# Substitutions in a minibinder against a thioredoxin-like fold protein

The target was a thioredoxin-like fold domain-containing protein from Betaproteobacteria.

Target sequence: MTTATATPNESRPKASALPLPSSLKTAASGAAGRGQPLVVMTTLDGCPYCEVVRNNYLLPMLRAGEIEAVQIDVLDKRRNLQNFEGELVSPADQARAWKARFTPTVLFFDAQGREVAERLVGIGLPDFYGAYLDARLKEARARLR

Starting binder sequence: MEIRVSVRQIAREGPRRAILRVEVEVDGERFGFTEPVNIYEVSLSALEEELVDLSRRLRRAGVSPEEIQRILKEIREKIERVIEEARRSR

Computed backbone of the complex, before any changes:
Amino acid sequence: MTTATATPNESRPKASALPLPSSLKTAASGAAGRGQPLVVMTTLDGCPYCEVVRNNYLLPMLRAGEIEAVQIDVLDKRRNLQNFEGELVSPADQARAWKARFTPTVLFFDAQGREVAERLVGIGLPDFYGAYLDARLKEARARLR
Amino acid sequence: MEIRVSVRQIAREGPRRAILRVEVEVDGERFGFTEPVNIYEVSLSALEEELVDLSRRLRRAGVSPEEIQRILKEIREKIERVIEEARRSR
Repeated sequence: MTTATATPNESRPKASALPLPSSLKTAASGAAGRGQPLVVMTTLDGCPYCEVVRNNYLLPMLRAGEIEAVQIDVLDKRRNLQNFEGELVSPADQARAWKARFTPTVLFFDAQGREVAERLVGIGLPDFYGAYLDARLKEARARLR
Repeated sequence: MEIRVSVRQIAREGPRRAILRVEVEVDGERFGFTEPVNIYEVSLSALEEELVDLSRRLRRAGVSPEEIQRILKEIREKIERVIEEARRSR
């Protein structure tokens, strides 16, 4: 038998997820070391356009090594997250501090927690989302140099 | 092309819900939707279906994708303001 999880948890398929960060500082410093912004997606369970952005764009790009991306849940008050100031906050509080409560919101940070491209709020015109994302990544990468 | 955006609370449904009217006028033609929202919810993701539909109607009316992006930004900012006002005027 392979190590596949053929146990009860397979009665309902789970949505794929981006990594959950323990520290924004650490994640962004790692991304900057690779010449990349840290891409942060705010998300919420049951958000259909969050699934579109994650599954059609961010996850494939992450798996291909094209971006460095993490997600935070706007209702998560239980987990500790080190923010760019070094403080421990909940993901919910961090999303509120960023005013990033519409989901999905995609933000682009340098190692110091500065936004290096205009955030993407919602999906816009869905057929154009890929172009919006590509333009923001190009802008962010240029700003990191 | 003349474009005007308005977002208003047109009613309340109990202490937690407001009825919002979103309108966009493009050269005299009106587009929009009416939608209840929970003014204490953290995320407004429920509005996204209406915003996508509105965006598609604007696209068919000849509004460029770039201008639509600017319109959506203005709508979202106005929605946030109306919700904040609704919370204060309980």

All structures and effects on binding here were computed predictions, not measurements.

## Arg56Val and Glu84Arg

With valine in place of Arg56 and arginine in place of Glu84, the predicted outcome was a large loss of affinity. Both binder residues had been peripheral: Arg56 on helix 1 grazed target Leu125 and Pro126, and Glu84 on helix 2 grazed target Arg101. The mutant could not be placed reliably, perhaps partly because the new arginine repelled Arg101.

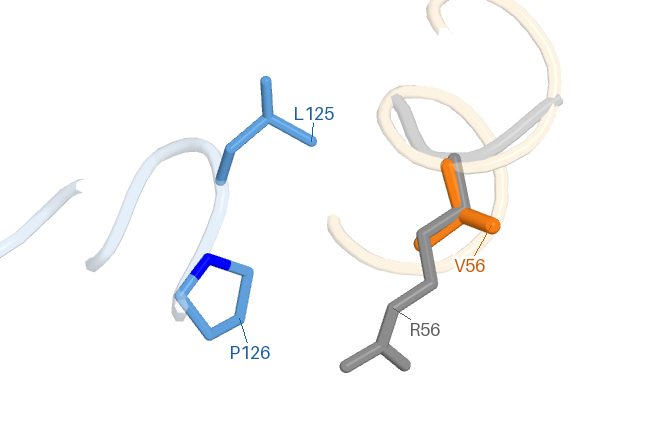
Arg56Val overlaid on the parent pose near target Leu125 and Pro126, with the old side chain gray, the new one orange and target residues blue. Dashes in these pictures mark polar contacts in a single prediction; a bond that most other predictions lack is treated as absent in the text.

## Glu48Lys, Glu49Lys and Gln69Leu

Lysines in place of Glu48 and Glu49, with leucine in place of Gln69, sent predicted binding far below that of the parent sequence. Binder Glu48, on helix 1, had rested against target Tyr49 and Ile123 and hydrogen-bonded to the Ile123 backbone. Lysine's side chain cannot accept hydrogen bonds, a possible cause, but no dependable complex emerged to check.

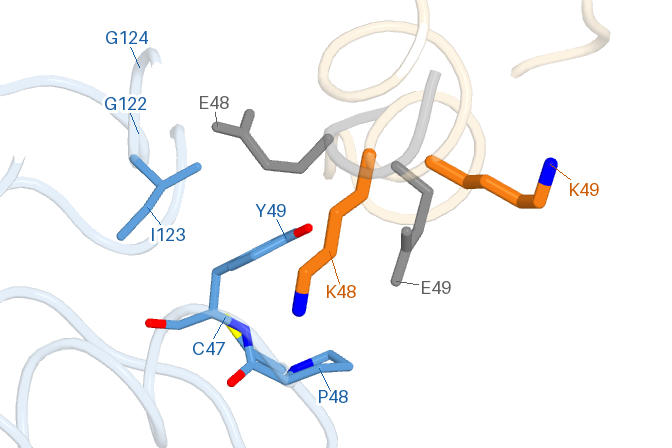
Glu48Lys and Glu49Lys overlaid on the parent pose near target Tyr49 and Ile123.

## Ser43Ile, Leu44Ile and Val52Glu

When isoleucines went in place of Ser43 and Leu44, and glutamate in place of Val52, modelled binding fell sharply and the pose became uncertain. In the binder's loop, Ser43 had hydrogen-bonded to target Arg101 and Thr103, while Leu44 met Phe102. On helix 1, Val52 had contacted target Tyr49 and Pro126. The lost hydroxyl, altered branching or added charge could each have hurt.

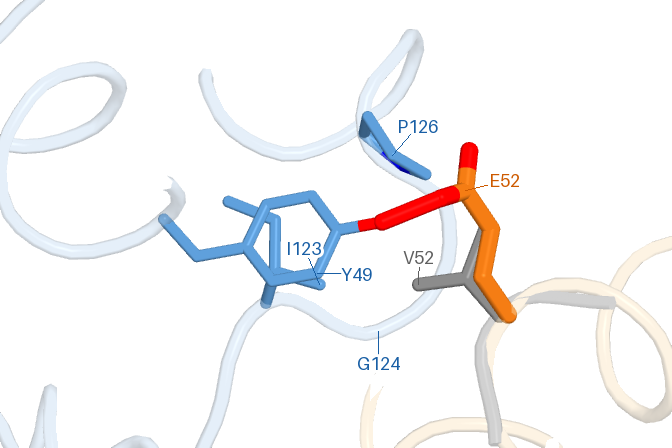
Val52Glu beside target Tyr49, Ile123 and Pro126.

## Ser55Trp, Gln69Tyr and Arg76Leu

Tryptophan in place of Ser55, tyrosine in place of Gln69 and leucine in place of Arg76 made the binder much less sticky in the prediction. Ser55 had touched target Leu125, while on helix 2, Gln69 met target Tyr132 and Arg76 met target Phe102 and Val121. No convincing pose remained, possibly because the new rings crowded the interface.

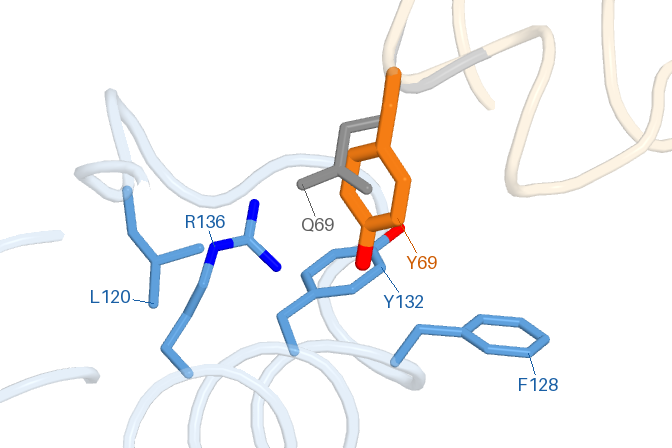
Gln69Tyr overlaid on the parent pose near target Phe128 and Tyr132.

## Val42Glu

Against the parent sequence, the mutant with glutamate in place of Val42 ranked far lower for predicted binding. This loop valine had nestled against target Val74, Leu75 and Arg101, and the mutant found no reliable placement. In this background, a carboxylate apparently could not make up for the lost nonpolar contact.

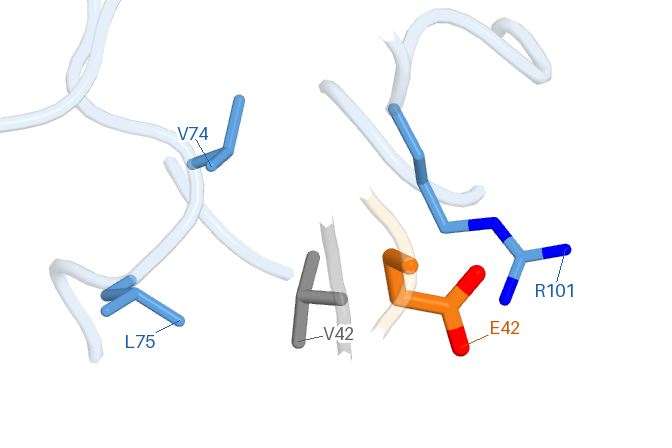
Val42Glu overlaid on the parent pose near target Val74, Leu75 and Arg101.

## Val42Phe and Glu48Leu

For phenylalanine in place of Val42 and leucine in place of Glu48, the prediction was a large loss of affinity, with no trustworthy pose. The ring may have fitted poorly by target Val74 and Leu75, and leucine could not reproduce glutamate's hydrogen bond to the target's Ile123 backbone.

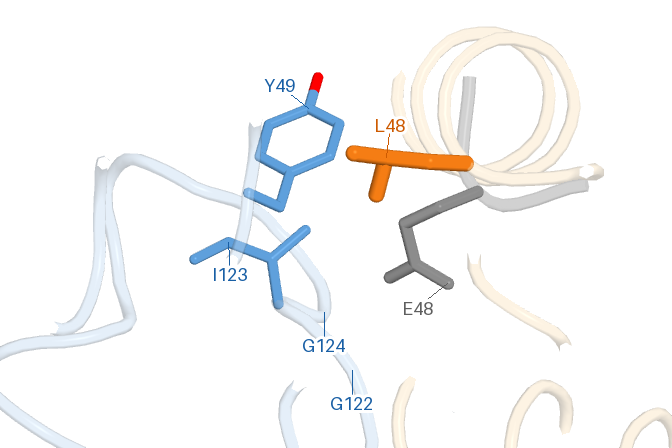
Glu48Leu overlaid on the parent pose near target Tyr49 and Ile123.

## Ser55Gly

Glycine in place of Ser55 raised predicted binding, and this mutant became the parent sequence. Position 55 now only brushed target Leu125. Elsewhere, binder Glu49 gained packing and a hydrogen bond with target Tyr49, and the binder's Pro65 backbone bonded to target Tyr132, although binder Glu80 lost its salt bridge to target Arg101. Glycine usually destabilizes helices, but removing this side chain may have let helix 1 settle better.

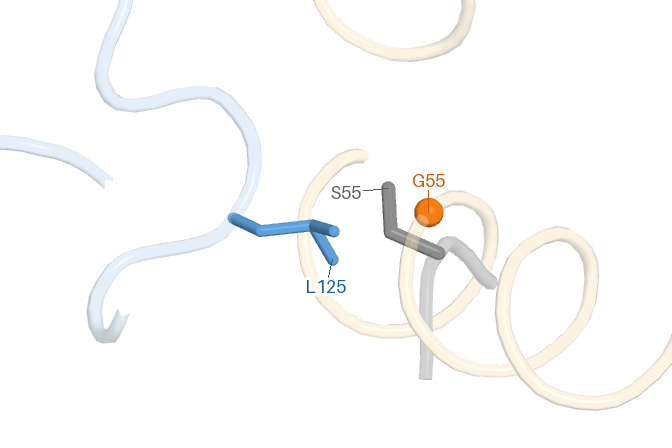
Ser55Gly beside target Leu125.

## Val52Phe, Ile68Val and Arg70Leu

With phenylalanine in place of Val52, valine in place of Ile68 and leucine in place of Arg70, computed binding dropped steeply, leaving the pose unresolved. Binder Ile68 had leaned on target Leu125, and Arg70 had formed a salt bridge with target Glu118 while lying near like-charged Arg136. Losing that bridge, or crowding target Tyr49 and Pro126 with phenylalanine, could have been responsible.

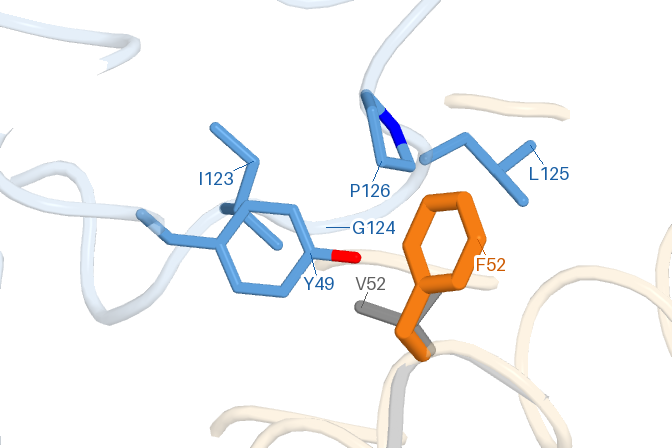
Val52Phe overlaid on the parent pose near target Tyr49 and Pro126.

## Asn38Asp and Val42Glu

Aspartate in place of Asn38 and glutamate in place of Val42 made the modelled binder stickier, and both were kept. Glu42 traded valine's packing for salt bridges with target Lys77 and Arg96. The backbones of binder Glu41, Glu42 and Leu44 gained hydrogen bonds to target Arg101, while helix 2 lost salt bridges to target Glu118 and Arg136.

The same glutamate had fared badly alone, so context mattered. Position 38, on strand 3, made no lasting target contact before or after, and the difference could have come from Asp38, the inherited Gly55 or both.

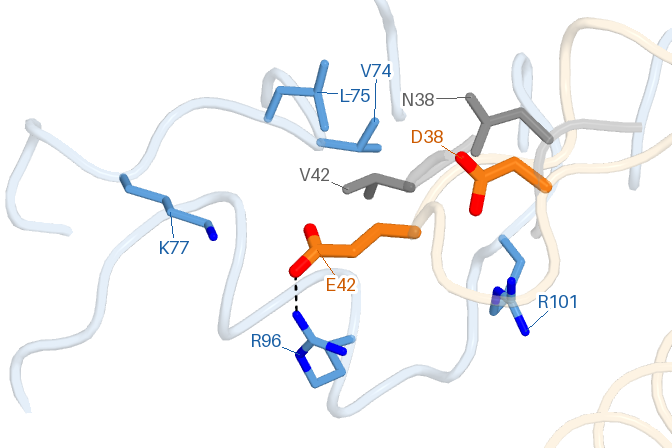
Val42Glu and Asn38Asp, shown with target Lys77, Arg96 and Arg101.

## Glu80Ser

The mutant with serine in place of Glu80 ranked below the parent sequence for predicted binding. Glu80 had reached from helix 2 to lie against target Arg101, and serine was probably too short to do so. New packing of binder Glu42 on target Leu75 and binder Lys73 on target Val121 did not compensate.

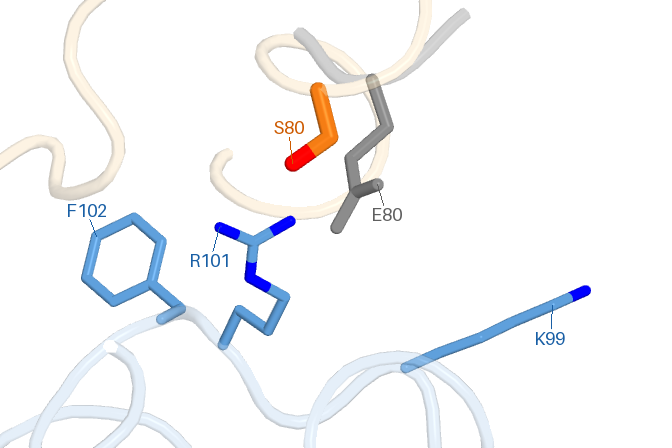
Glu80Ser with target Lys99, Arg101 and Phe102.

## Gly55Trp, Lys73Tyr and Glu80Gln

Tryptophan in place of Gly55, tyrosine in place of Lys73 and glutamine in place of Glu80 gave a large predicted loss of affinity and no credible pose. Gly55 and Lys73 had only skimmed target Leu125 and Glu118, respectively. Tryptophan at 55 again accompanied a collapse, suggesting limited room, though it was not tested alone.

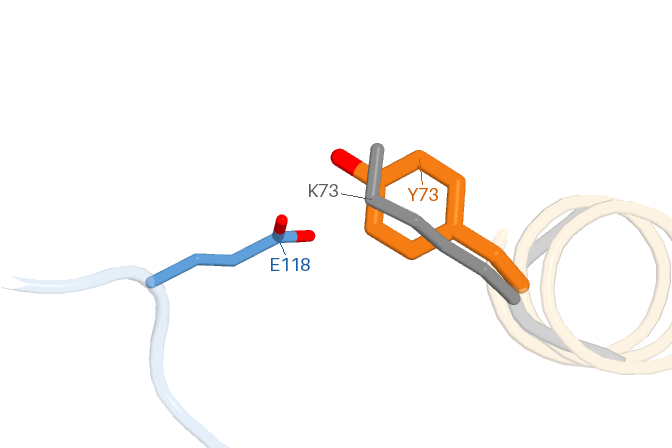
Lys73Tyr overlaid on the parent pose near target Glu118.

## Leu44His and Val52Leu

Histidine in place of Leu44 and leucine in place of Val52 put modelled binding far below that of the parent sequence. His44 lost the packing against target Arg101 and Phe102 and the backbone pairing with Arg101. Leu52 kept target Pro126 but lost Tyr49. Hydrogen bonds from binder Glu42 and Glu48 also disappeared, suggesting that the disturbance spread along the interface.

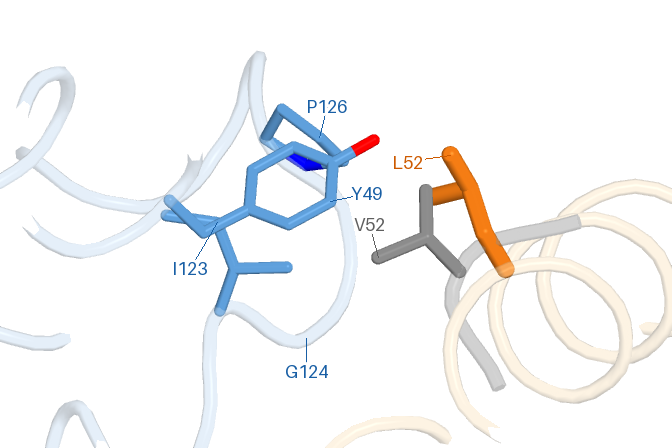
Val52Leu with target Tyr49 and Pro126.

## Gln9Glu, Gly28Asp and Glu49Phe

When glutamate went in place of Gln9, aspartate in place of Gly28 and phenylalanine in place of Glu49, predicted binding went up, and all three were carried forward. Binder Glu49 had by then only grazed target Tyr49, whereas phenylalanine packed against both Pro48 and Tyr49. Aromatic rings pair well with proline and tyrosine, making this the likeliest contributor, though it was not isolated. Binder positions 9 and 28 made no persistent contact.

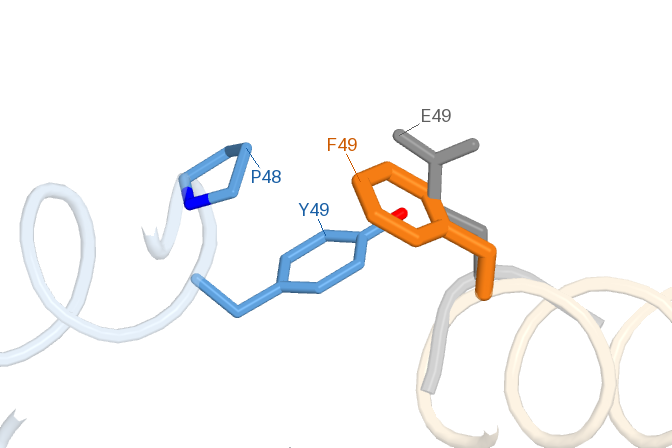
Glu49Phe beside target Pro48 and Tyr49.

## Gln69Leu

Leucine in place of Gln69, on its own, left the binder far less sticky in the prediction and without a reliable pose. Glutamine had lain against target Tyr132. That contact alone did not explain so large an effect, although the site may prefer a slender, polar side chain.

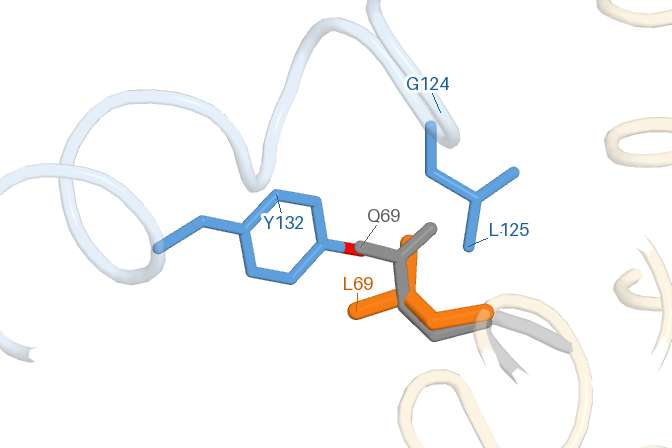
Gln69Leu overlaid on the parent pose near target Leu125 and Tyr132.

## Glu41Tyr, Glu42Gly and Glu80Lys

With tyrosine in place of Glu41, glycine in place of Glu42 and lysine in place of Glu80, the mutant ranked far below the parent sequence for predicted binding. Its placement was uncertain. Glycine could not retain the salt bridges to target Lys77 and Arg96, and lysine may have been repelled by target Lys99 and Arg101.

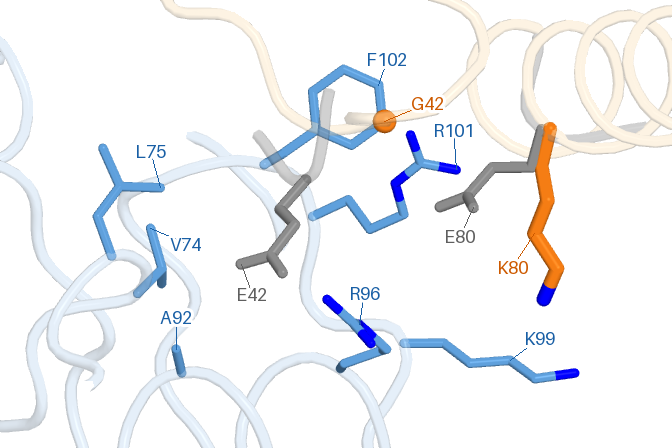
Glu42Gly and Glu80Lys overlaid on the parent pose near target Lys77, Arg96, Lys99 and Arg101.

## Leu44Tyr and Val52Glu

For tyrosine in place of Leu44 and glutamate in place of Val52, the predicted outcome was a loss of affinity. Both kept the earlier contacts and added hydrogen bonds, to target Arg101 and Tyr49 respectively, but binder Leu51 lost contact with target Phe102. That loss, or the cost of stripping water from polar groups, may have outweighed the new bonds.

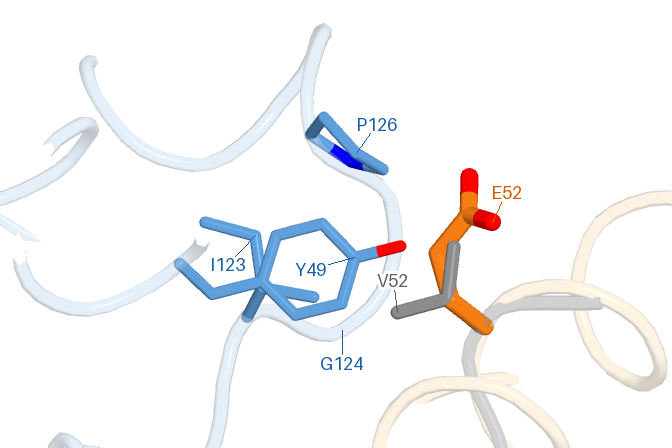
Val52Glu with target Tyr49, Ile123 and Pro126.

## Glu35Tyr and Ile68Ala

Tyrosine in place of Glu35 and alanine in place of Ile68 lifted computed binding above that of the parent sequence, and both were kept. Position 35, on strand 3, had no stable target contact, while Ala68 still met target Leu125. Binder Glu48 gained packing on target Ile123 and a hydrogen bond to the Gly124 backbone, although binder Glu42 lost its bridge to target Lys77 and binder Pro65 left target Leu125. The smaller alanine may have let the helices reseat.

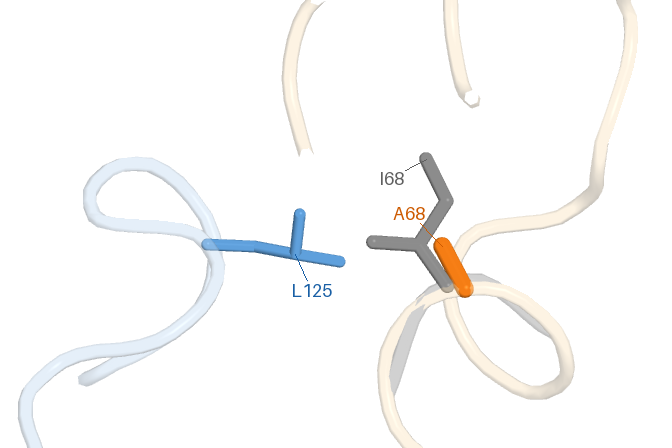
Ile68Ala beside target Leu125.

## Glu42Arg and Leu44Glu

With arginine in place of Glu42 and glutamate in place of Leu44, predicted binding plunged and no dependable pose remained. Arginine reversed the charge that had paired with target Arg96, and glutamate put a charge where leucine had covered target Phe102. Either could have been damaging.

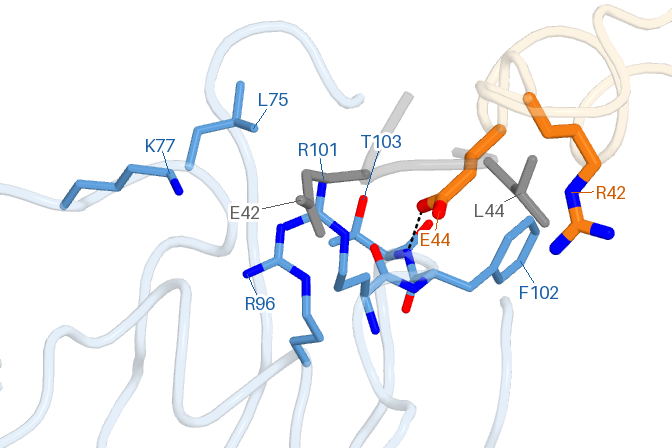
Leu44Glu and Glu42Arg with target Arg96, Arg101 and Phe102.

## The final design and what the target favored

The best design was the Glu35Tyr and Ile68Ala mutant, which also carried Gln9Glu, Gly28Asp, Asn38Asp, Val42Glu, Glu49Phe and Ser55Gly. It ranked far above the start for predicted binding, with a confidently modelled interface.

Final sequence: MEIRVSVREIAREGPRRAILRVEVEVDDERFGFTYPVDIYEESLSALEFELVDLGRRLRRAGVSPEEAQRILKEIREKIERVIEEARRSR

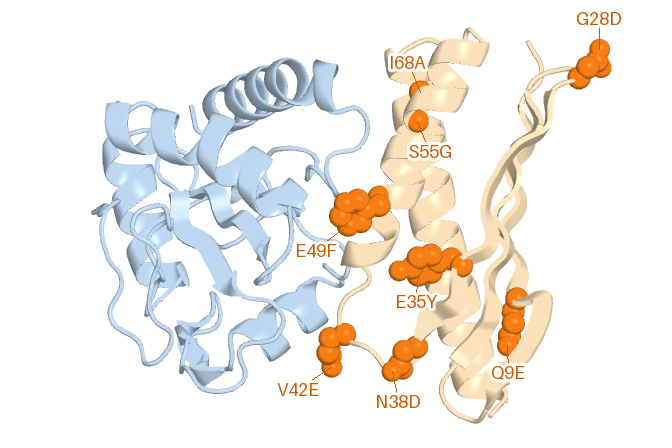
The final complex, with the target pale blue, the binder pale orange and side chains that differ from the start as orange spheres.

The predictions favored a binder loop whose backbone bonded to target Arg101, with leucine at 44 against target Phe102. Glutamate at 42 paired with target Arg96, but was favored only with Asp38 and Gly55 present.

On helix 1, they favored glutamate at 48 for the target's Ile123 and Gly124 backbone, phenylalanine at 49 against target Pro48 and Tyr49, and compact valine at 52. Near target Leu125, small residues did well: glycine at 55 and alanine at 68. Helix 2 did best keeping Gln69 against target Tyr132, Arg76 across target Phe102 and Val121, and Glu80 near target Arg101 and Phe102.

The clearest things to avoid were leucine at 69 and serine at 80. Combined mutants also argued against bulk at 52 or 55, polar replacements at 44, and positive charge at 42, 48 or 80.